The target is nitrogen regulatory protein P-II.

Target sequence: MKKIEAIIKPFKLDEVKEALQEVGLQGITVTEAKGFGRQKGHTELYRGAEYVVDFLPKVKVEVVLADENAEAVIEAIRNAAQTGRIGDGKIFVSNVEEVIRIRTGETGLDAI

Starting binder sequence: SRIRREAERIIGLEDPDRPDLLEKVESITRIVEAANAGDPDVSGSFSEEMLASLRRLRDLLAAAQ

Co-folded model of the target and the binder:
């Protein structure tokens, strides 16, 4: 099983959610995040394209799925979240040894 | 200008002049509301400040139409 964690721009949240629904995913986790990186804000230079490095609003989208579905889902997220500009974020992929549904005690793929 | 600054600050939008901005902000706000309400399809948590900021941006956009 894989866990996918995508740090994305907040204005892409609706597009990412829609893309994940189109590939058949049910249930996602979304959380507020702050990003610190190379993206810069505007200054009094009237949009001279200079950004001040600071904490920026981001959203983390999390999903757990079967290994065979990971590549299609990663591509769906990347395409939906991409602008081609600095600050598009990152997708982290990790292995998950076990998933347990708290309500039922179901485990593994039956619990995702 | 105020709408542009709020859109950049709250959702990181780089082009606030897009014609579908109100619909987009409404959609994002509904997702955040669903997450905070414990919707079975969308889990998560957003601060009350973030949600209030989204709602204010939505209202500013609606008033500008």
């Amino acid at each position: 099983m894989k866990k996918i964690e995508a740090i994305i721009k907040p204005f892409k949240l609706d597009e990412v959610k829609e893309a994940l629904q189109e590939v058949g995913l049910q249930g996602i986790t979304v959380t507020e995040a702050k990003g610190f990186g190379r993206q810069k804000g505007h200054t009094e230079l009237y949009r001279g394209a200079e950004y001040v490095v600071d904490f920026l609003p981001k959203v983390k989208v999390e999903v757990v799925l079967a290994d065979e579905n990971a590549e299609a889902v990663i591509e769906a997220i990347r395409n939906a979240a991409q602008t081609g500009r600095i600050g598009d974020g990152k997708i982290f992929v990790s292995n998950v040894e076990e998933v347990i549904r708290i309500r039922t005690g179901e485990t593994g793929l039956d619990a995702i | 200008s105020r709408i542009r600054r709020e859109a950049e600050r709250i959702i990181g939008l780089e082009d606030p002049d897009r014609p579908d901005l109100l619909e987009k902000v409404e959609s994002i706000t509904r997702i955040v509301e669903a997450a905070n309400a414990g919707d079975p399809d969308v889990s998560g948590s957003f601060s009350e400040e973030m949600l209030a900021s989204l709602r204010r941006l939505r209202d500013l956009l609606a008033a500008a139409q």

Nothing here was measured in an experiment; structures and binding effects alike are computed predictions.

Is swapping the binder's Asp41 to Tyr good or bad for predicted binding? Good. In this loop, aspartate offers only a backbone hydrogen bond to the target's Ile28. Tyrosine keeps it, packs against target Lys17, Gln21, Gln26, Gly27 and Ile28, and hydrogen-bonds to the Gln21 backbone. The extra buried surface probably helps, and this variant becomes the working design.

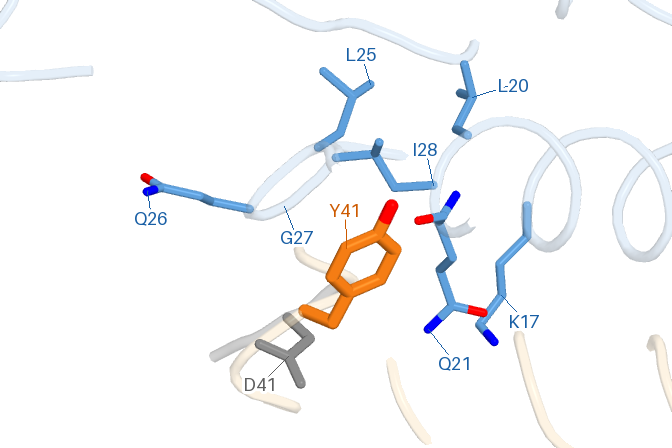
Asp41 to Tyr near target Lys17, Gln21 and Ile28, with the old side chain gray, the new one orange and target residues blue. Dashes in these pictures mark polar contacts in a single prediction; the discussion ignores those that don't recur across predictions.

Suppose the working design acquires Glu14 to Gln: which way would predicted binding move? Probably nowhere. This loop glutamate forms salt bridges with the target's Lys9 and Arg85. Glutamine loses both but hydrogen-bonds to Arg85 and still rests against it, so a neutral polar contact seems sufficient. Glu14 stays.

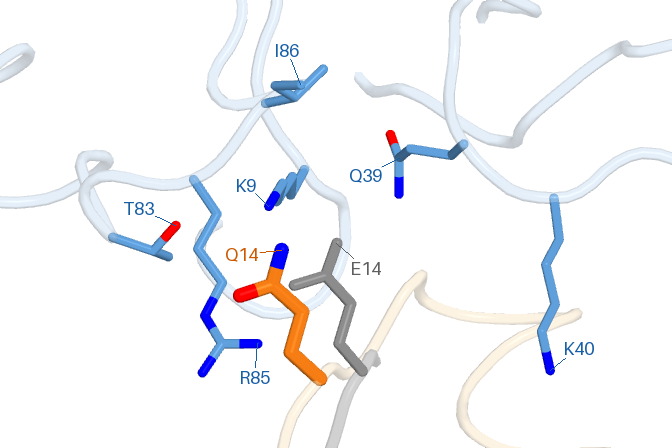
Glu14 to Gln beside target Lys9 and Arg85.

A colleague expects Pro16 to Ala, Tyr41 to Lys and Met50 to Tyr together to weaken binding. Is that so? No, predicted binding strengthens. Lys41 gives up tyrosine's packing but keeps the backbone bond to target Ile28, and Tyr50, in the third helix, lies against target Glu32 as methionine did. Ala16 only grazes target Arg85, but the binder's neighboring Asp17 now forms a salt bridge with that arginine and packs on target Phe11. Removing proline may let the loop settle, though no swap can be credited alone. All three are carried forward.

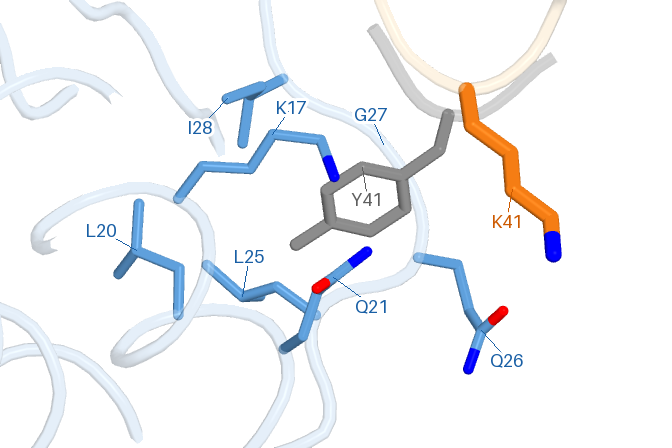
Tyr41 to Lys near target Lys17, Gln21 and Ile28.

Does predicted binding rise after Ile10 to Phe, Ile11 to Tyr and Gly44 to Phe? No, it falls steeply, and no reliable complex emerges. In the first helix, Ile11 sits against the target's Pro10 and Phe11, while Ile10 brushes its Pro10 and Pro57. Loop residue Gly44 skims target Thr29 to Thr31. Three new rings may be too bulky for these spaces.

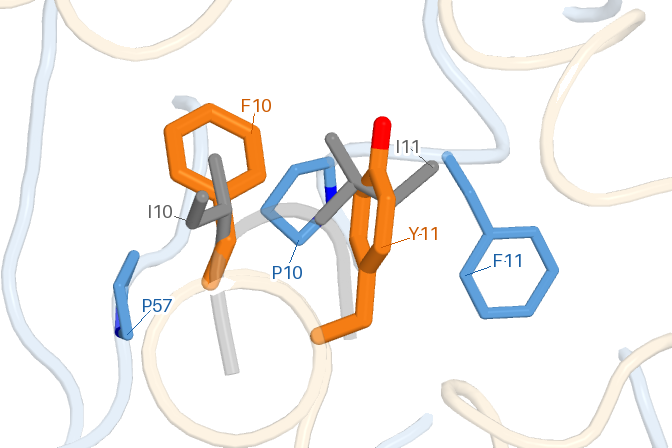
Ile11 to Tyr and Ile10 to Phe near target Pro10, Phe11 and Pro57.

What is predicted for Ile11 to Met with Val42 to Ile? Improvement. Methionine loses the contact with target Pro10 but retains the packing and backbone bond with Phe11. In the loop, Ile42 leans on target Lys17, which valine hardly reached, plausibly using the greasy part of the lysine side chain. Either swap could be responsible, and both join the working design.

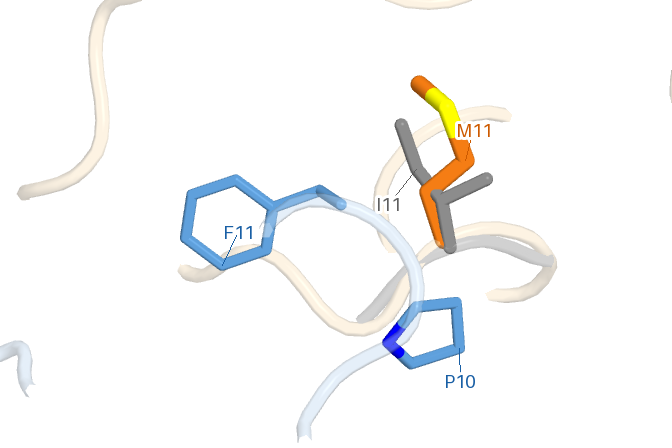
Ile11 to Met beside target Pro10 and Phe11.

Good or bad for predicted binding: the binder's Ile28 to His? Very bad. From the second helix, isoleucine packs against target Phe11, Leu13 and Asp14. Histidine keeps Leu13 and reaches Pro10, hydrogen-bonding to its backbone, but loses the other two, and the binder's Asp17 lets go of the target. A polar ring seems ill suited to this largely hydrophobic patch, so isoleucine stays.

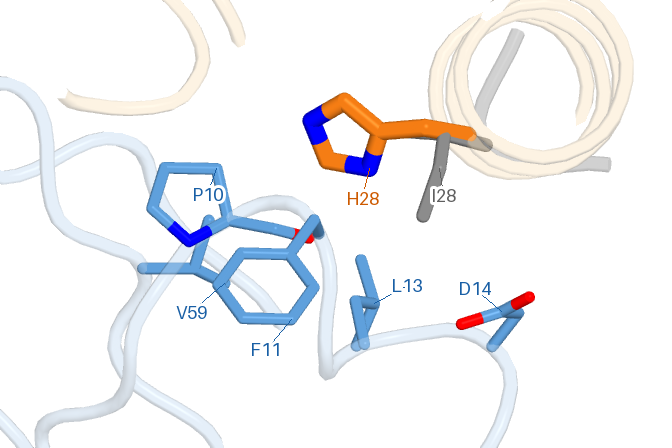
Ile28 to His among target Pro10, Phe11, Leu13 and Asp14.

If the working design took on Gly12 to Gln, Ile28 to Val and Ile42 to Arg, where would predicted binding go? Sharply downward, with no dependable pose. Loop residue Gly12 lies close to target Lys9, Pro10 and Phe11, perhaps leaving no room for a side chain. Valine could underfill the site beside target Leu13, and arginine would bring positive charge to target Lys17. We cannot apportion the blame.

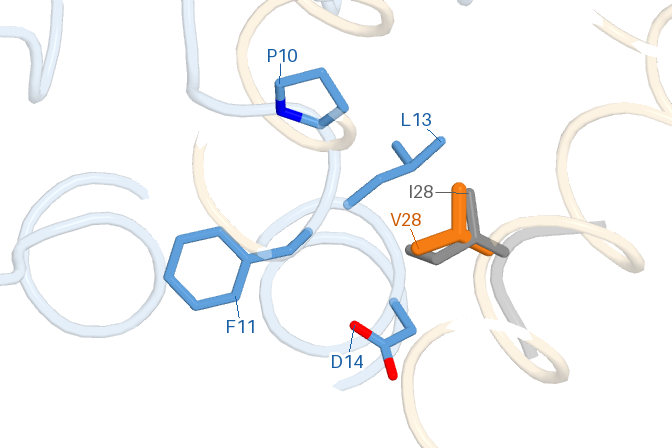
Ile28 to Val, laid onto the earlier pose, near target Phe11, Leu13 and Asp14.

Would you agree with a colleague who expects poorer binding from Ala16 to Val, Ser43 to Pro and Phe46 to Leu? Yes, the prediction is far poorer. Binder Ser43 makes backbone bonds with the target's Ile28 and Val30, and proline, lacking an amide hydrogen, keeps only the latter. Further along that loop, Leu46 holds target Thr31 and Glu32 but misses Val30 and Val59, which phenylalanine covered. Val16 makes no lasting contact, and binder Asp17 disengages. Any of these losses could contribute.

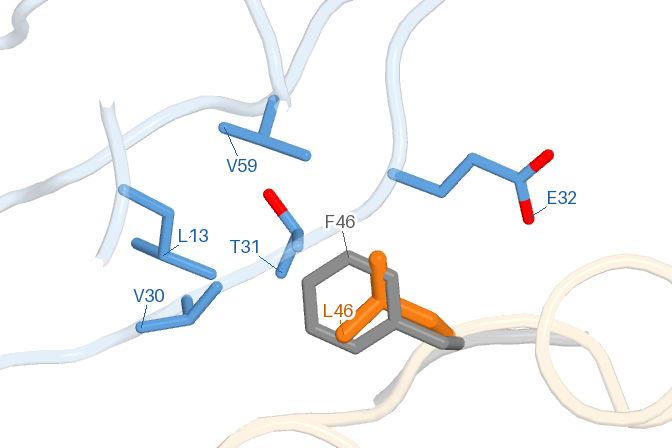
Phe46 to Leu near target Val30, Thr31, Glu32 and Val59.

Can Glu14 to Arg with Ile31 to Asp raise predicted binding? No, it drops heavily, leaving no credible pose. Arginine would face the target's Arg85 in place of a salt bridge. Ile31, in the second helix, packs on target Leu13, Asp14 and Lys17, so aspartate would bury an acid beside another. Either clash of like charges might be enough.

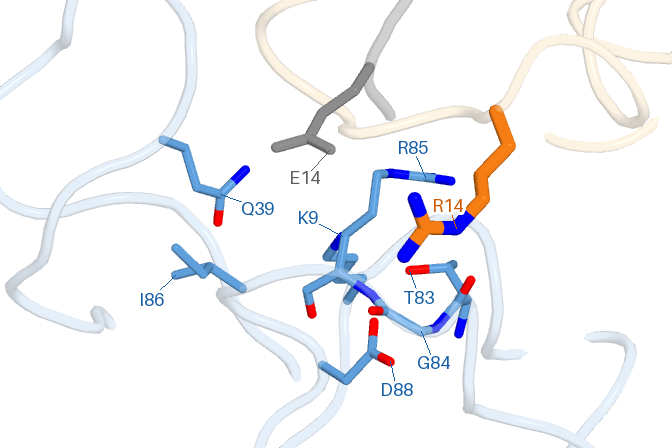
Glu14 to Arg, laid onto the earlier pose, near target Lys9 and Arg85.

What verdict describes the predicted effect of Ser43 to Asp with Phe46 to Tyr? Collapse. No trustworthy complex is found. Aspartate adds charge where the binder's backbone pairs with the target, and tyrosine adds a hydroxyl near the target's nonpolar Val30 and Val59. Either may be costly to bury.

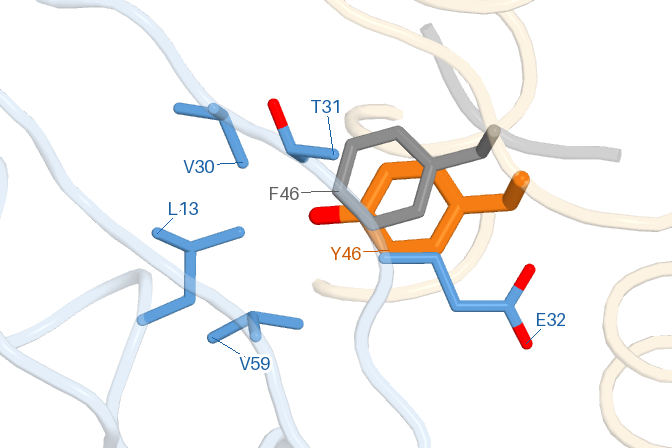
Phe46 to Tyr near target Val30, Thr31, Glu32 and Val59.

Is Ile42 to Glu good or bad for predicted binding? Bad, by a wide margin. Glutamate still packs on target Lys17 and even adds a salt bridge to it, but the binder's Asp17 loses target Phe11 and Arg85, and its Lys24 loses packing on target Asp14. An ion pair apparently cannot replace a hydrophobic side chain here.

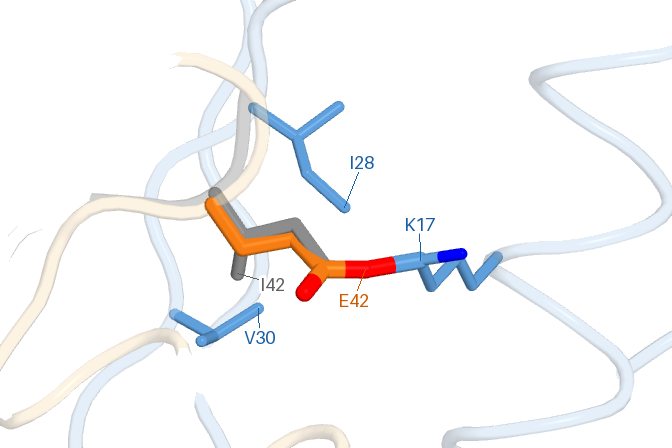
Ile42 to Glu beside target Lys17, Ile28 and Val30.

Imagine the working design with Lys41 to Leu: which way does predicted binding go? Far downward. Leucine preserves the backbone bond to target Ile28 and adds packing on Gln26. Elsewhere, binder Asp17 disengages and binder Ser27 loses its hydrogen bond to target Asp14. The local contacts do not explain the decline, especially since tyrosine helped here earlier.

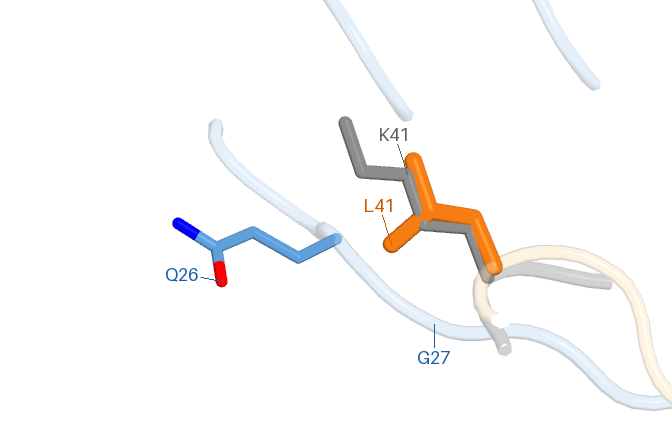
Lys41 to Leu beside target Gln26 and Gly27.

My colleague thinks the Asp17 to Tyr variant binds less well; what is your opinion? The prediction agrees: it is plainly worse. This loop aspartate packs on target Phe11 and pairs with Arg85, whereas tyrosine finds no stable partner. The binder's Lys24 and Ser27 also loosen their hold on target Asp14. A small acid seems the better match for the arginine.

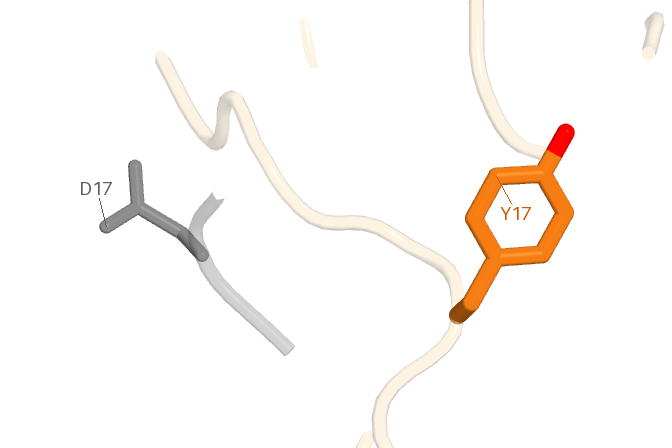
Asp17 to Tyr, with the old binder laid onto the new pose and no target residue close enough to draw.

Does predicted binding climb after Ile10 to Leu, Gly12 to Arg and Glu14 to Tyr? No, it plunges, and the binder shifts. Leu10 and Arg12 make no sustained contact, and Tyr14 trades the salt bridge with target Arg85 for packing on Phe11. Binder Met11 and Leu13 both leave that ring, suggesting that the added bulk displaces them.

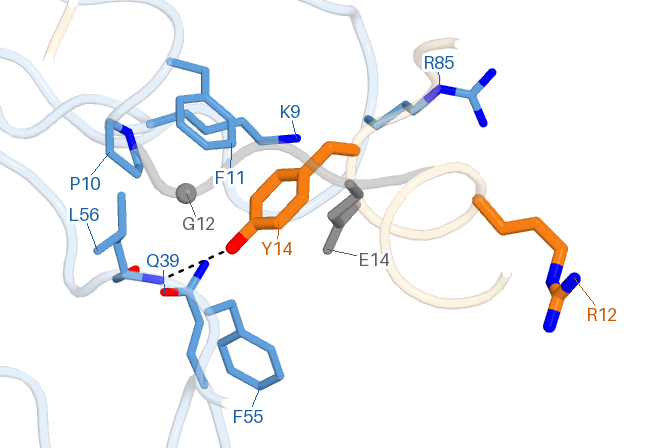
Glu14 to Tyr and Gly12 to Arg near target Lys9, Phe11 and Arg85.

How would you sum up the prediction for Leu13 to Gly with Ser43 to Pro? Decline, and a large one. The binder's loop leucine packs on target Phe11, which glycine scarcely reaches. Proline again removes the backbone bond to target Ile28, and binder Asp17 detaches. Weakening two separate anchors is the likely cause.

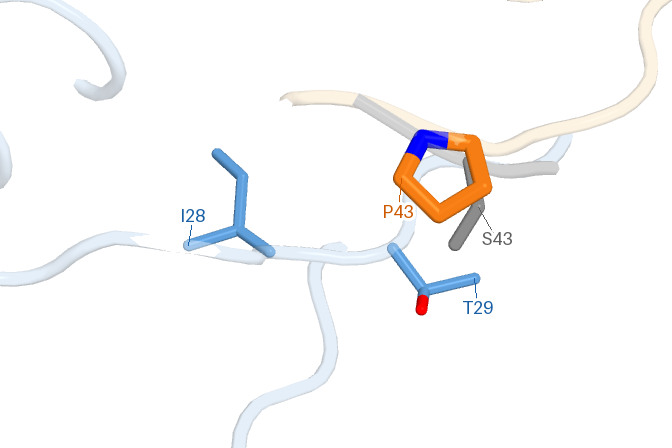
Ser43 to Pro beside target Ile28 and Thr29.

Are Arg9 to Asn, Glu14 to Asp and Ile42 to Arg together good or bad for predicted binding? Very bad, with no convincing pose. Arg9, in the first helix, only brushes target Pro57. The shorter aspartate may fall short of target Arg85, and arginine at 42 again confronts target Lys17, but their effects cannot be separated.

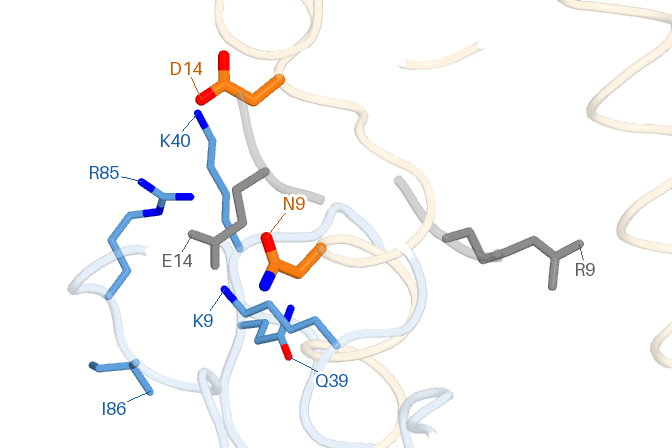
Glu14 to Asp and Arg9 to Asn, laid onto the earlier pose, with target Lys9 and Arg85.

Were the working design to gain Arg9 to Lys, Glu14 to Ile and Phe46 to Trp, where would predicted binding head? Steeply downward, with the binder repositioned. Neither new residue at 9 or 14 holds the target, and the salt bridges to its Arg85 vanish. Tryptophan abandons phenylalanine's site for target Val53, perhaps because it is too large to fit.

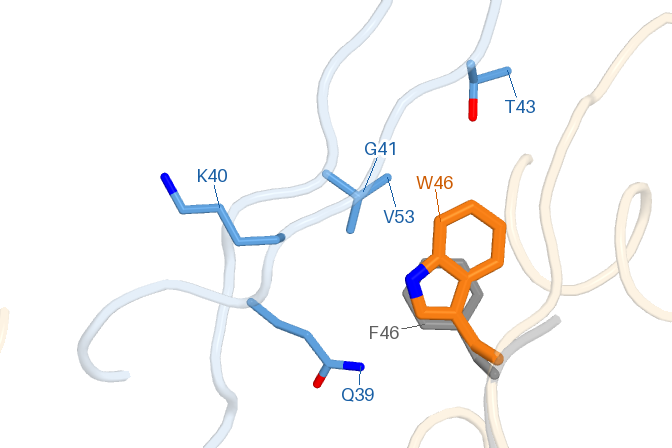
Phe46 to Trp, with the old binder laid onto the new pose, near target Val53.

The best design overall is therefore the working design carrying Ile11 to Met, Pro16 to Ala, Asp41 to Lys, Val42 to Ile and Met50 to Tyr. It has a confidently modelled interface and is predicted to bind far better than the start.

Its sequence: SRIRREAERIMGLEDADRPDLLEKVESITRIVEAANAGDPKISGSFSEEYLASLRRLRDLLAAAQ

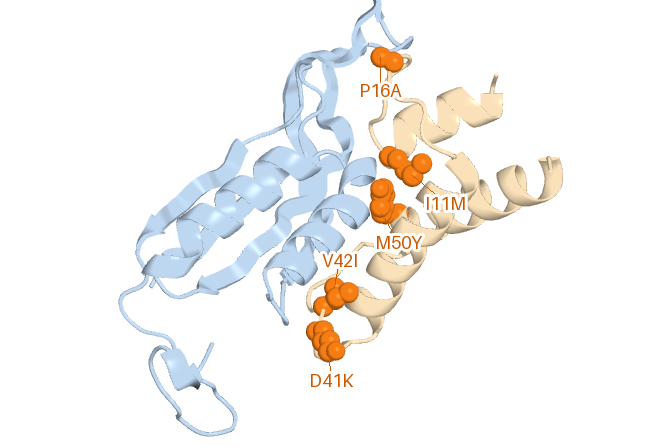
The whole final complex, with the target pale blue, the binder pale orange and the side chains that differ from the start as orange spheres.

What, then, does this target want? The predictions favor hydrophobic side chains at binder positions 11, 13, 28 and 31, covering target Phe11 and Leu13. Around them, binder Lys24 forms salt bridges with target Asp14 and Glu15, and Ser27 hydrogen-bonds to Asp14. Target Arg85 is best met by an acid at binder position 17 and glutamate or glutamine at 14.

The predictions also favor backbone pairing from binder positions 41, 43, 45 and 47 along target Ile28 to Glu32, with Lys41, a nonpolar residue at 42 and Phe46 over target Val30 and Val59. They argue against histidine at binder position 28, leucine at 41, glutamate at 42 and tyrosine at 17. Side chains at 12, proline at 43, charge at 31, arginine at 42 and replacements for Phe46 also look risky, though these were tried only alongside other swaps.